# Reading a nanobody's interface with an SCP2 domain

The starting design is a nanobody that sits against an SCP2 domain-containing protein from Alphaproteobacteria, using all three of its CDR loops and a little of its framework.

Target sequence: MADLASLVEAIRDRAEALSELGYKVRFDLSDTGEAILLDATGGSVEVGEGTGEADAVLKLSTDTLDKLISGRIGPMMAFSTGRLKVEGSQGVALKLAGLLDKD

Starting nanobody: QVQLVETGGGLVQPGGSLRLSCTASGFTFSKYAMNWVRQAPGKGLEWLSGIDTDGPLIDYADSVKGRFTISRDNAKNTLYLQMNSLQPDDTAVYFCLRDKGSDYVLPGFGNAYWGQGTQVTVSS

Predicted structure:
Amino acid sequence: MADLASLVEAIRDRAEALSELGYKVRFDLSDTGEAILLDATGGSVEVGEGTGEADAVLKLSTDTLDKLISGRIGPMMAFSTGRLKVEGSQGVALKLAGLLDKD
Amino acid sequence: QVQLVETGGGLVQPGGSLRLSCTASGFTFSKYAMNWVRQAPGKGLEWLSGIDTDGPLIDYADSVKGRFTISRDNAKNTLYLQMNSLQPDDTAVYFCLRDKGSDYVLPGFGNAYWGQGTQVTVSS
Repeated sequence: MADLASLVEAIRDRAEALSELGYKVRFDLSDTGEAILLDATGGSVEVGEGTGEADAVLKLSTDTLDKLISGRIGPMMAFSTGRLKVEGSQGVALKLAGLLDKD
Repeated sequence: QVQLVETGGGLVQPGGSLRLSCTASGFTFSKYAMNWVRQAPGKGLEWLSGIDTDGPLIDYADSVKGRFTISRDNAKNTLYLQMNSLQPDDTAVYFCLRDKGSDYVLPGFGNAYWGQGTQVTVSS
């Protein structure tokens, strides 16, 4: 199980790819109650613990987020099994998924 | 380029079994989780099962749990679906998909690399 700090750093390591997102996404970690806010609206990517409004909210466990970031599972498996739930813009969530695993 | 070729479909009687294969080329198969989906006549896509990159994480839709078994052979770039206890409502075209976020095309989350699929028909 990855902790919050490790997950935040893993997302930050993808900042170059995420710079194209153009939206704000929040990850609500269902197992811990913590949240991560990814803000790519300003031409740079800021990632940290925090709450607030976002264009899409991804609800998932820390384990599921870790597996998605590492590529162990993909968004279809996560979404279809109920491990990932999306509120707000599904299009933003899909764009994020594409940027995270871009070669 | 990326190709996914499904085989093994056919006509089978209720209660019967089929084994589907999906041969992958044009990408490093072992780096991606894989899924099976199906589309019955006049219906939308139904996710059936997924398997992670090296096999321990496997999940199934409730409609097929206990009857279908997903597996993969990374050395052969091949994904499998063993289908047992088939019923008429399993009749559909079956597709395998690479689970990569950049493959999905809006709207409807379509995959950019659909093959022809393989037809499964369950009828007495």

Numbering is sequential along each chain and follows no antibody convention. CDR1 rests on target I73 and M76, while CDR2 lies beside the target's positively charged K67, R72 and R83. CDR3 reaches from target G74–M77 across to L94 and D101, and the nanobody's framework residue W47 covers target M76, S80 and T81.

Every structure and effect described here comes from a computed prediction of the interface, not a measurement. Each variant makes one replacement in the working design, the best so far, and is compared with it.

## 1. What does G50→A do in CDR2?

G50 only grazes target M77, and alanine adds a single methyl group. Predicted affinity falls sharply, and the nanobody can no longer be placed reliably. The contacts don't explain so large an effect, though tight space or a backbone shape peculiar to glycine might.

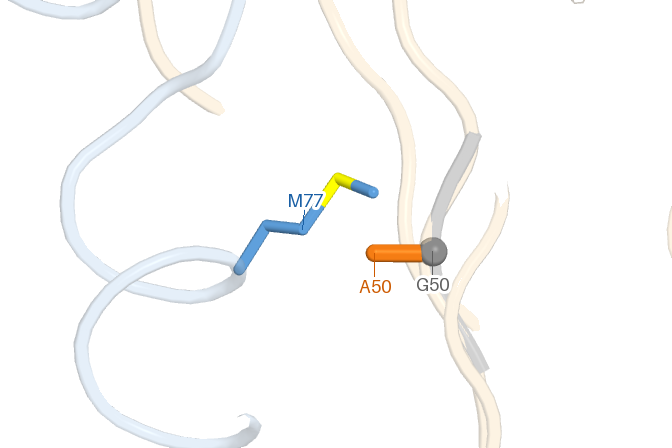
G50→A is laid onto the earlier pose, with the old residue in gray, the new one in orange and target M77 in blue. Here and below, any dashes link polar atoms that lie close in one sampled model; the text follows the consensus of the predictions, so the two can differ.

## 2. How does Y104→V affect CDR3?

Y104 lies against target M76 and L94. With valine there, the variant is predicted to bind far more weakly and has no dependable pose. Valine is hydrophobic too, but probably too short to cover the surface that the ring reaches.

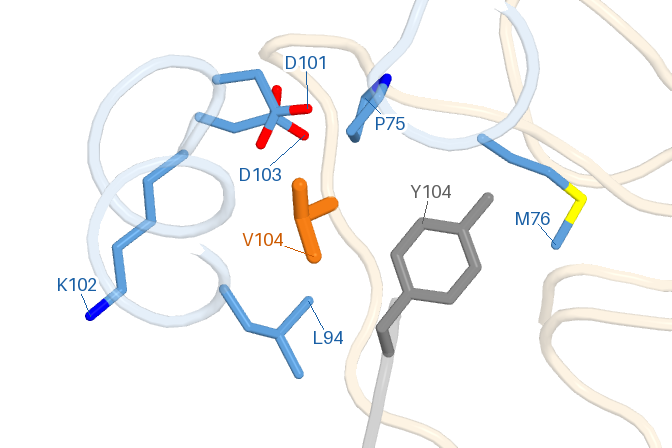
Y104→V is overlaid on the earlier pose near target P75, M76 and L94.

## 3. What follows from D99→F?

In CDR3, D99 hydrogen-bonds to the backbone of target G74, M76 and M77 and nestles against G74–M76. Phenylalanine is computed to be highly unfavorable, leaving the binding geometry uncertain. Its ring cannot accept those hydrogen bonds, which likely anchor the loop.

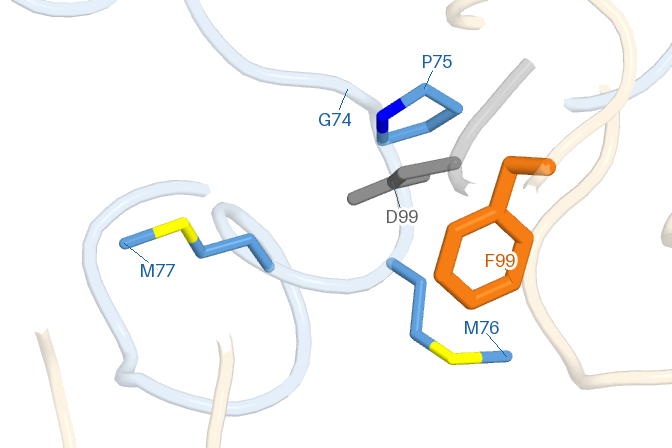
D99→F is superimposed on the earlier pose beside target G74–M77.

## 4. How does L97→Y fare?

L97, at the base of CDR3, touches target M76. The modelled interaction gets much weaker with tyrosine, and no trustworthy arrangement emerges. A longer, rigid side chain may crowd the methionine that leucine accommodates.

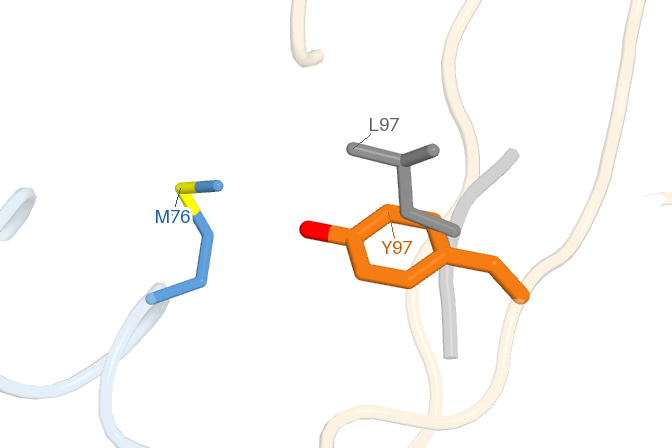
L97→Y is shown with target M76.

## 5. What changes with P56→S?

P56 in CDR2 makes only glancing contact with target R72. The serine variant is predicted to bind more tightly and becomes the working design.

S56 hydrogen-bonds to R72. Elsewhere, binder Y32 gains a hydrogen bond to target D103, and binder L57 now touches target R83. A polar partner for the arginine probably helps, and removing proline's backbone constraint may also let the loop settle.

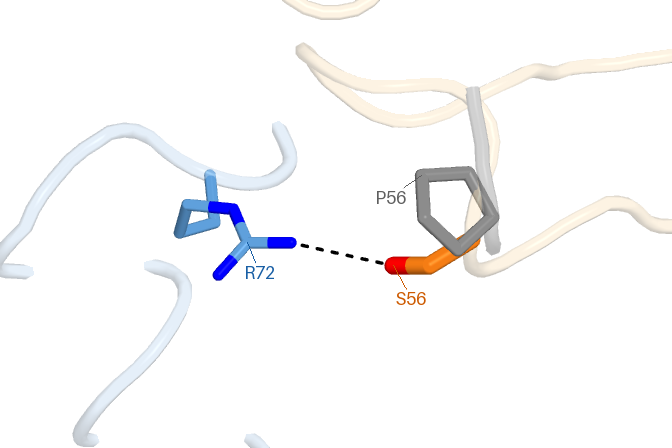
P56→S appears beside target R72.

## 6. What does N35→R do in CDR1?

N35 sits against target M76. Arginine brings a steep fall in predicted affinity, with no reliable pose to inspect. Its length and charge both seem poorly suited to close quarters with a nonpolar methionine.

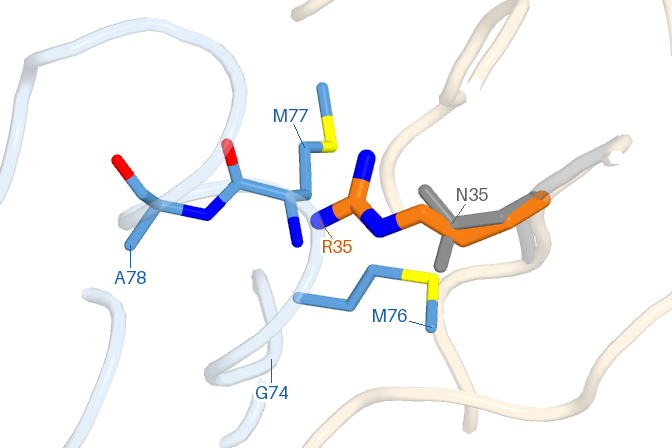
N35→R is laid onto the earlier pose near target G74, M76, M77 and A78.

## 7. Where does Y104→D lead?

This replacement puts a carboxylate where CDR3's ring meets target M76 and L94. It is computed to be strongly unfavorable, and the nanobody's placement becomes unclear. Aspartate likely gives up hydrophobic contact while adding a charge that is costly to shield from water.

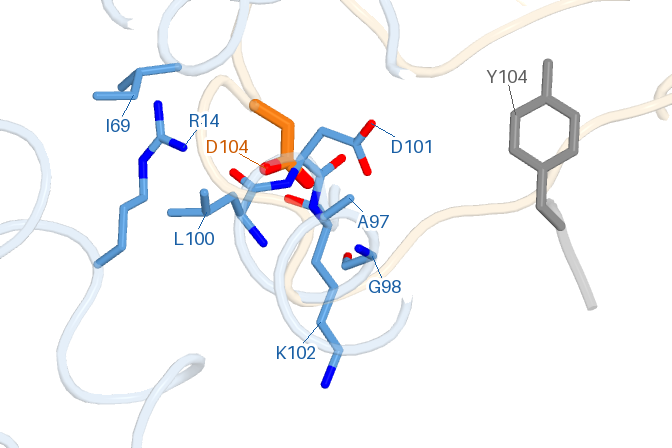
Y104→D is overlaid on the earlier pose, with target residues including A97, G98 and D101.

## 8. What is the effect of A33→Y?

The methyl group of A33 in CDR1 rests on target I73. With tyrosine, the nanobody is predicted to bind much more weakly and finds no convincing pose. Alanine already reaches the target, so there may be no room for a ring.

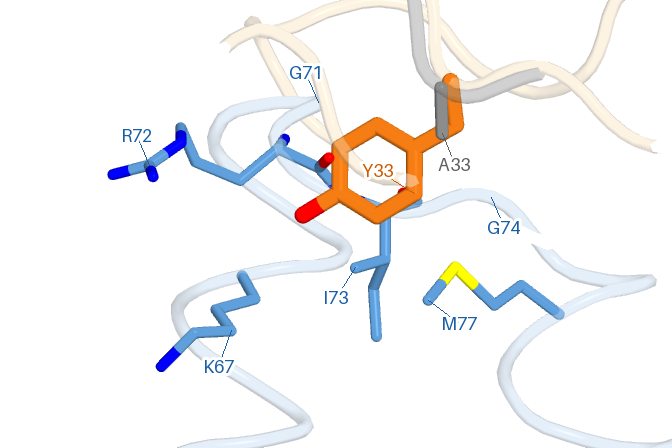
A33→Y is superimposed on the earlier pose near target R72, I73 and G74.

## 9. How does the interface respond to D52→H?

D52 in CDR2 forms a salt bridge with target R72. Histidine makes the modelled interaction far weaker and leaves the pose unresolved. Bulkier and mostly uncharged at neutral pH, it probably cannot stand in for the carboxylate as arginine's partner.

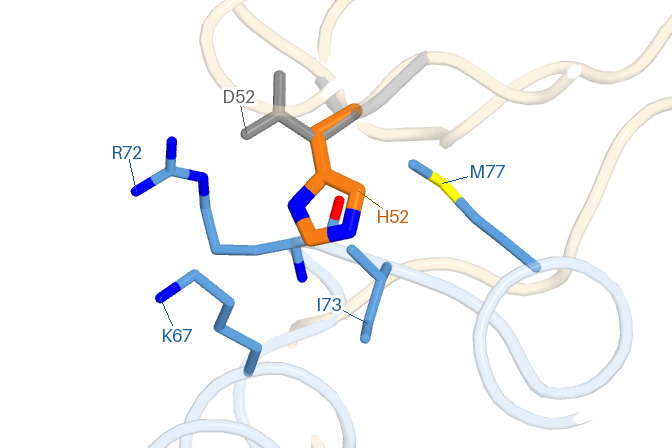
D52→H is laid onto the earlier pose with target K67, R72, I73 and M77.

## 10. What happens with S56→D?

S56 in CDR2 hydrogen-bonds to target R72. Predicted affinity rises with aspartate, and D56 replaces serine in the working design.

The contact with R72 becomes a salt bridge, although binder D54 loses its own bridge to that arginine. Matching the positive charge from position 56 appears to be worth the trade.

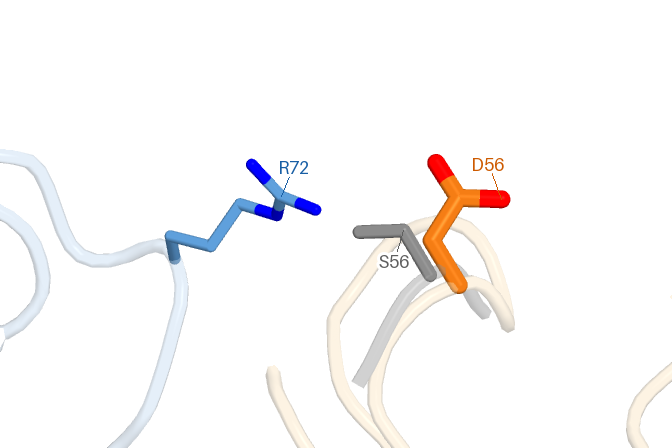
S56→D is shown next to target R72.

## 11. What comes of K100→Y?

K100 in CDR3 holds target D101 through a salt bridge and a hydrogen bond to its backbone. Tyrosine is computed to be very unfavorable, and the complex has no well-defined arrangement. Losing the positive charge may matter, as may exchanging a flexible chain for a stiff ring.

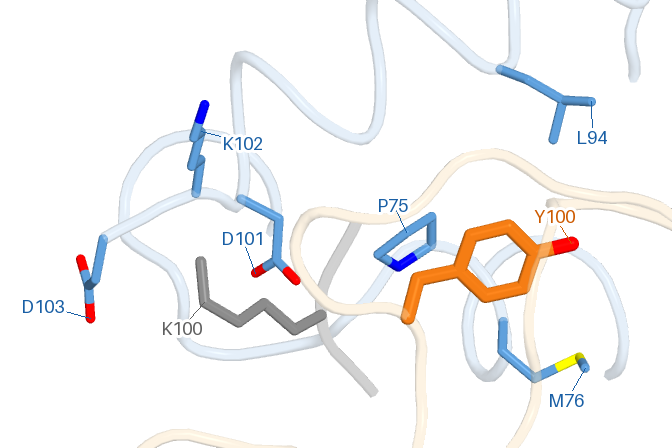
K100→Y appears with target residues including D101, K102 and D103.

## 12. How does Y104→R compare?

In the working design, CDR3's Y104 contacts target P75, M76 and L94. The arginine variant is predicted to bind far more weakly, with no credible pose. Arginine has plenty of reach, so the likelier problem is its charge and shape against this nonpolar patch.

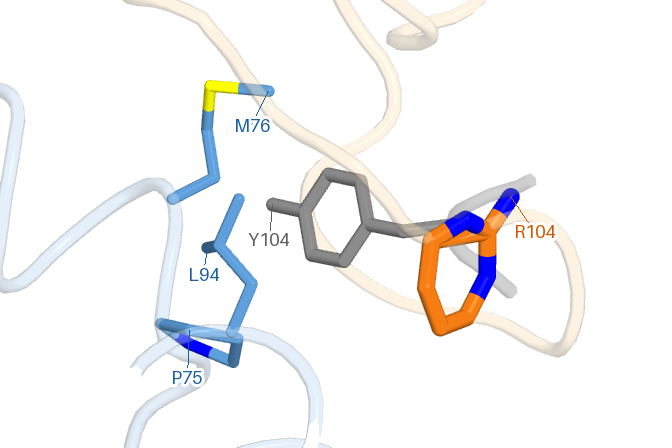
Y104→R is shown with target P75, M76 and L94.

## 13. What difference does N35→F make?

Here a hydrophobic ring replaces the CDR1 asparagine that touches target M76. Predicted affinity drops steeply, and the nanobody cannot be positioned with confidence. Phenylalanine often pairs well with methionine, so this result, together with arginine's, points toward a size limit.

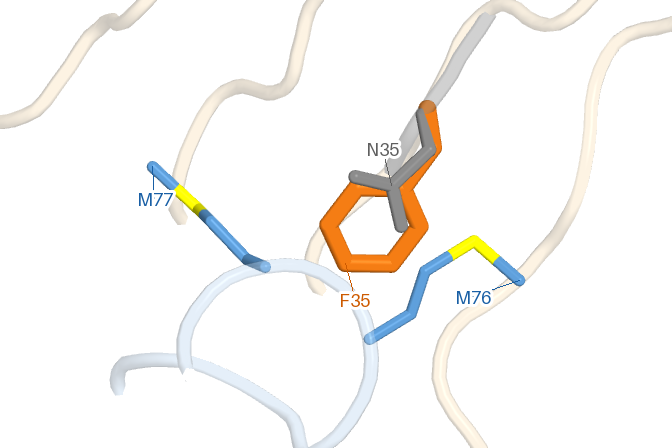
N35→F is overlaid on the earlier pose beside target M76 and M77.

## 14. What does G101→Y do in CDR3?

Binder G101 uses its backbone to hydrogen-bond with target D101. The modelled interaction gets weaker with tyrosine, so glycine stays.

Y101 keeps the hydrogen bond and lies against target L94, A97, G98 and D101. However, binder S102 loses contact with target G98, and binder Y104 and F109 both come away from target L94. The ring seems to win its contacts by displacing its neighbors.

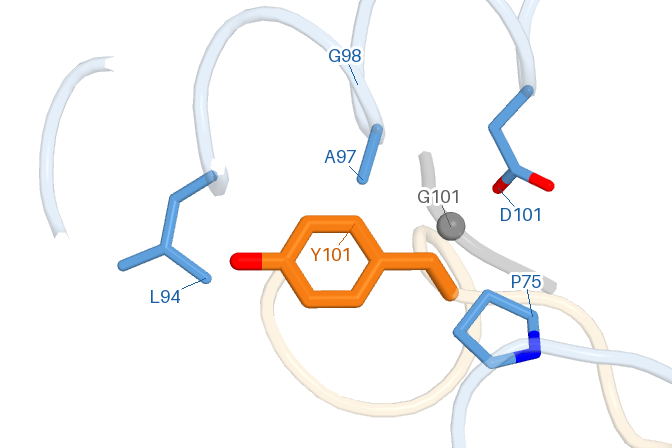
G101→Y appears among target P75, L94, A97, G98 and D101.

## 15. How does L57→D play out?

L57 in CDR2 leans on target K67, M77 and R83. Aspartate is computed to be favorable and joins D56 in the working design.

D57 forms salt bridges with both K67 and R83. Leucine can touch these side chains but cannot balance their charges, and the two ion pairs likely outweigh the lost nonpolar contact.

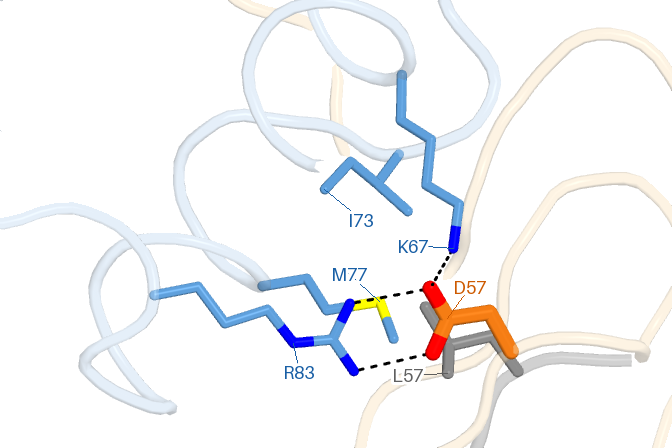
L57→D is shown with target K67, I73, M77 and R83.

## 16. What results from Y104→F?

CDR3's Y104 now rests on target P75 and M76, and phenylalanine removes only its hydroxyl. Predicted affinity is essentially unchanged, and the working design keeps tyrosine.

F104 touches the same two residues. Set beside valine, aspartate and arginine, this suggests that the aromatic ring does the work and the hydroxyl adds little.

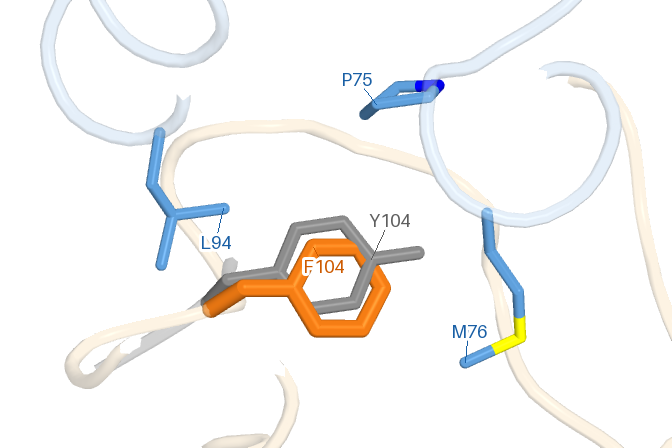
Y104→F appears beside target P75, M76 and L94.

## 17. How does N35→Y affect CDR1?

N35 still contacts target M76, and tyrosine offers a ring with a polar tip. The modelled interaction weakens greatly, with no dependable pose. Arginine, phenylalanine and tyrosine differ in chemistry but are all larger than asparagine, making crowding the simplest inference.

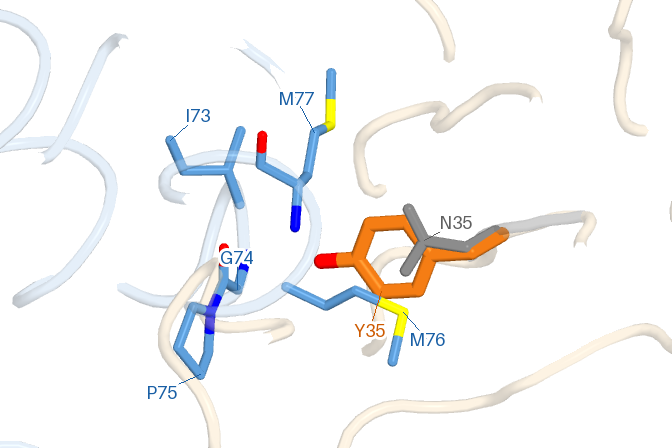
N35→Y is laid onto the earlier pose along target I73–M77.

## 18. What does D99→F do alongside D56 and D57?

In this working design, CDR3's D99 touches target G74 and M76 and hydrogen-bonds to the backbone of M76 and M77. Predicted affinity again falls sharply with phenylalanine, and the placement is uncertain. The added CDR2 salt bridges apparently cannot make up for losing this anchor.

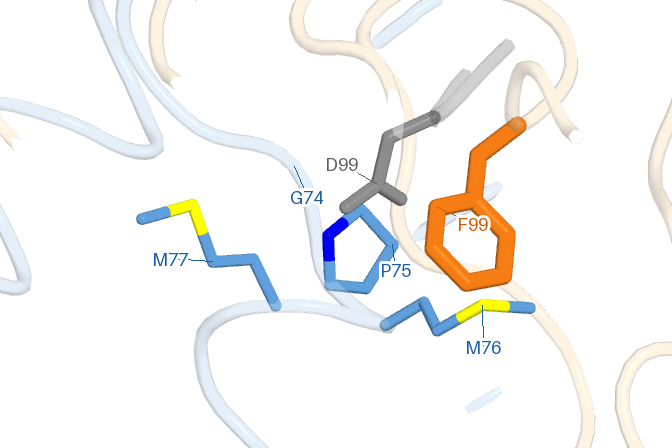
D99→F is overlaid on the earlier pose next to target G74–M77.

## 19. What happens with G101→E?

Glutamate replaces the CDR3 glycine whose backbone bonds to target D101. This variant is predicted to bind much more weakly and is not kept.

E101 retains that bond and touches target L94, A97 and G98, while binder D57 ends up near the like-charged target D63. That repulsion may contribute, as may placing an acid on a nonpolar surface near target D101. Since tyrosine also loses ground here, the loop may fit best without a side chain at this position.

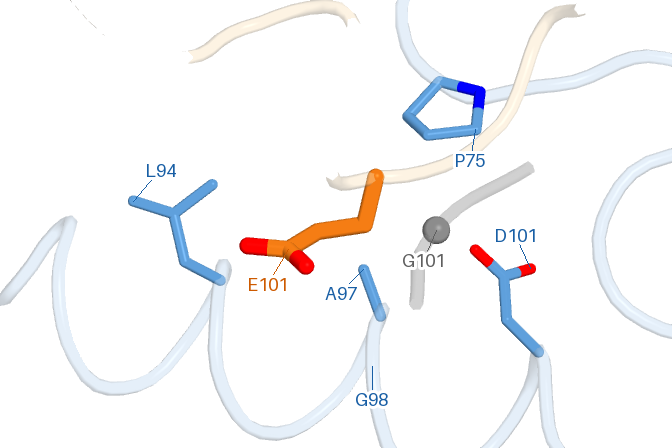
G101→E is shown among target P75, L94, A97, G98 and D101.

## What this target wants from a binder

The best design carries P56→D, reached by way of serine, and L57→D. It is predicted to bind far more tightly than the starting design, and its interface is modelled with confidence.

Final nanobody: QVQLVETGGGLVQPGGSLRLSCTASGFTFSKYAMNWVRQAPGKGLEWLSGIDTDGDDIDYADSVKGRFTISRDNAKNTLYLQMNSLQPDDTAVYFCLRDKGSDYVLPGFGNAYWGQGTQVTVSS

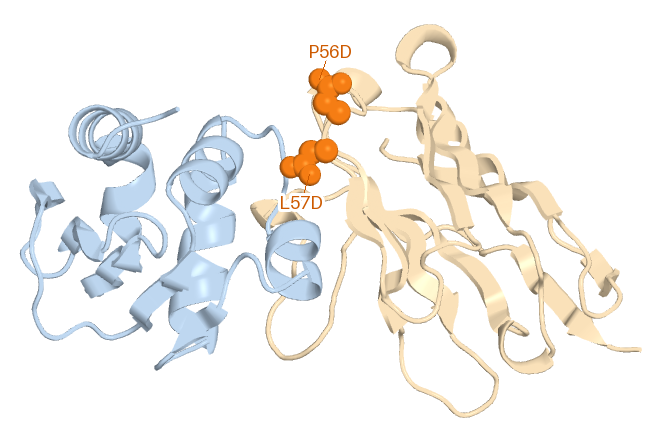
The final complex shows the target in pale blue and the nanobody in pale orange, with the side chains from P56→D and L57→D as orange spheres.

The predictions favor an acidic CDR2 facing the target's basic patch. In the final model, binder D52, D56 and once again D54 form salt bridges with target R72. Binder D57 pairs with target K67 and R83, and binder D59 also reaches R83.

Around target M76, they favor a close, largely nonpolar fit, supplied by binder N35, W47, L97, Y104 and F109. Position 104 does best with an aromatic ring, either tyrosine or phenylalanine, while 35 and 97 suit their modestly sized asparagine and leucine. W47 and F109 are not varied, so their roles rest on contacts alone.

In CDR3, the predictions favor keeping D99 to accept hydrogen bonds from the target backbone, along with K100 and G101 to engage target D101. They argue against extra bulk at binder positions 33, 35, 50, 97 and 101, against rings in place of the charged residues at 52, 99 and 100, and against short or charged side chains at 104. Added negative charge is favored where a target lysine or arginine can meet it, and disfavored against the nonpolar surface.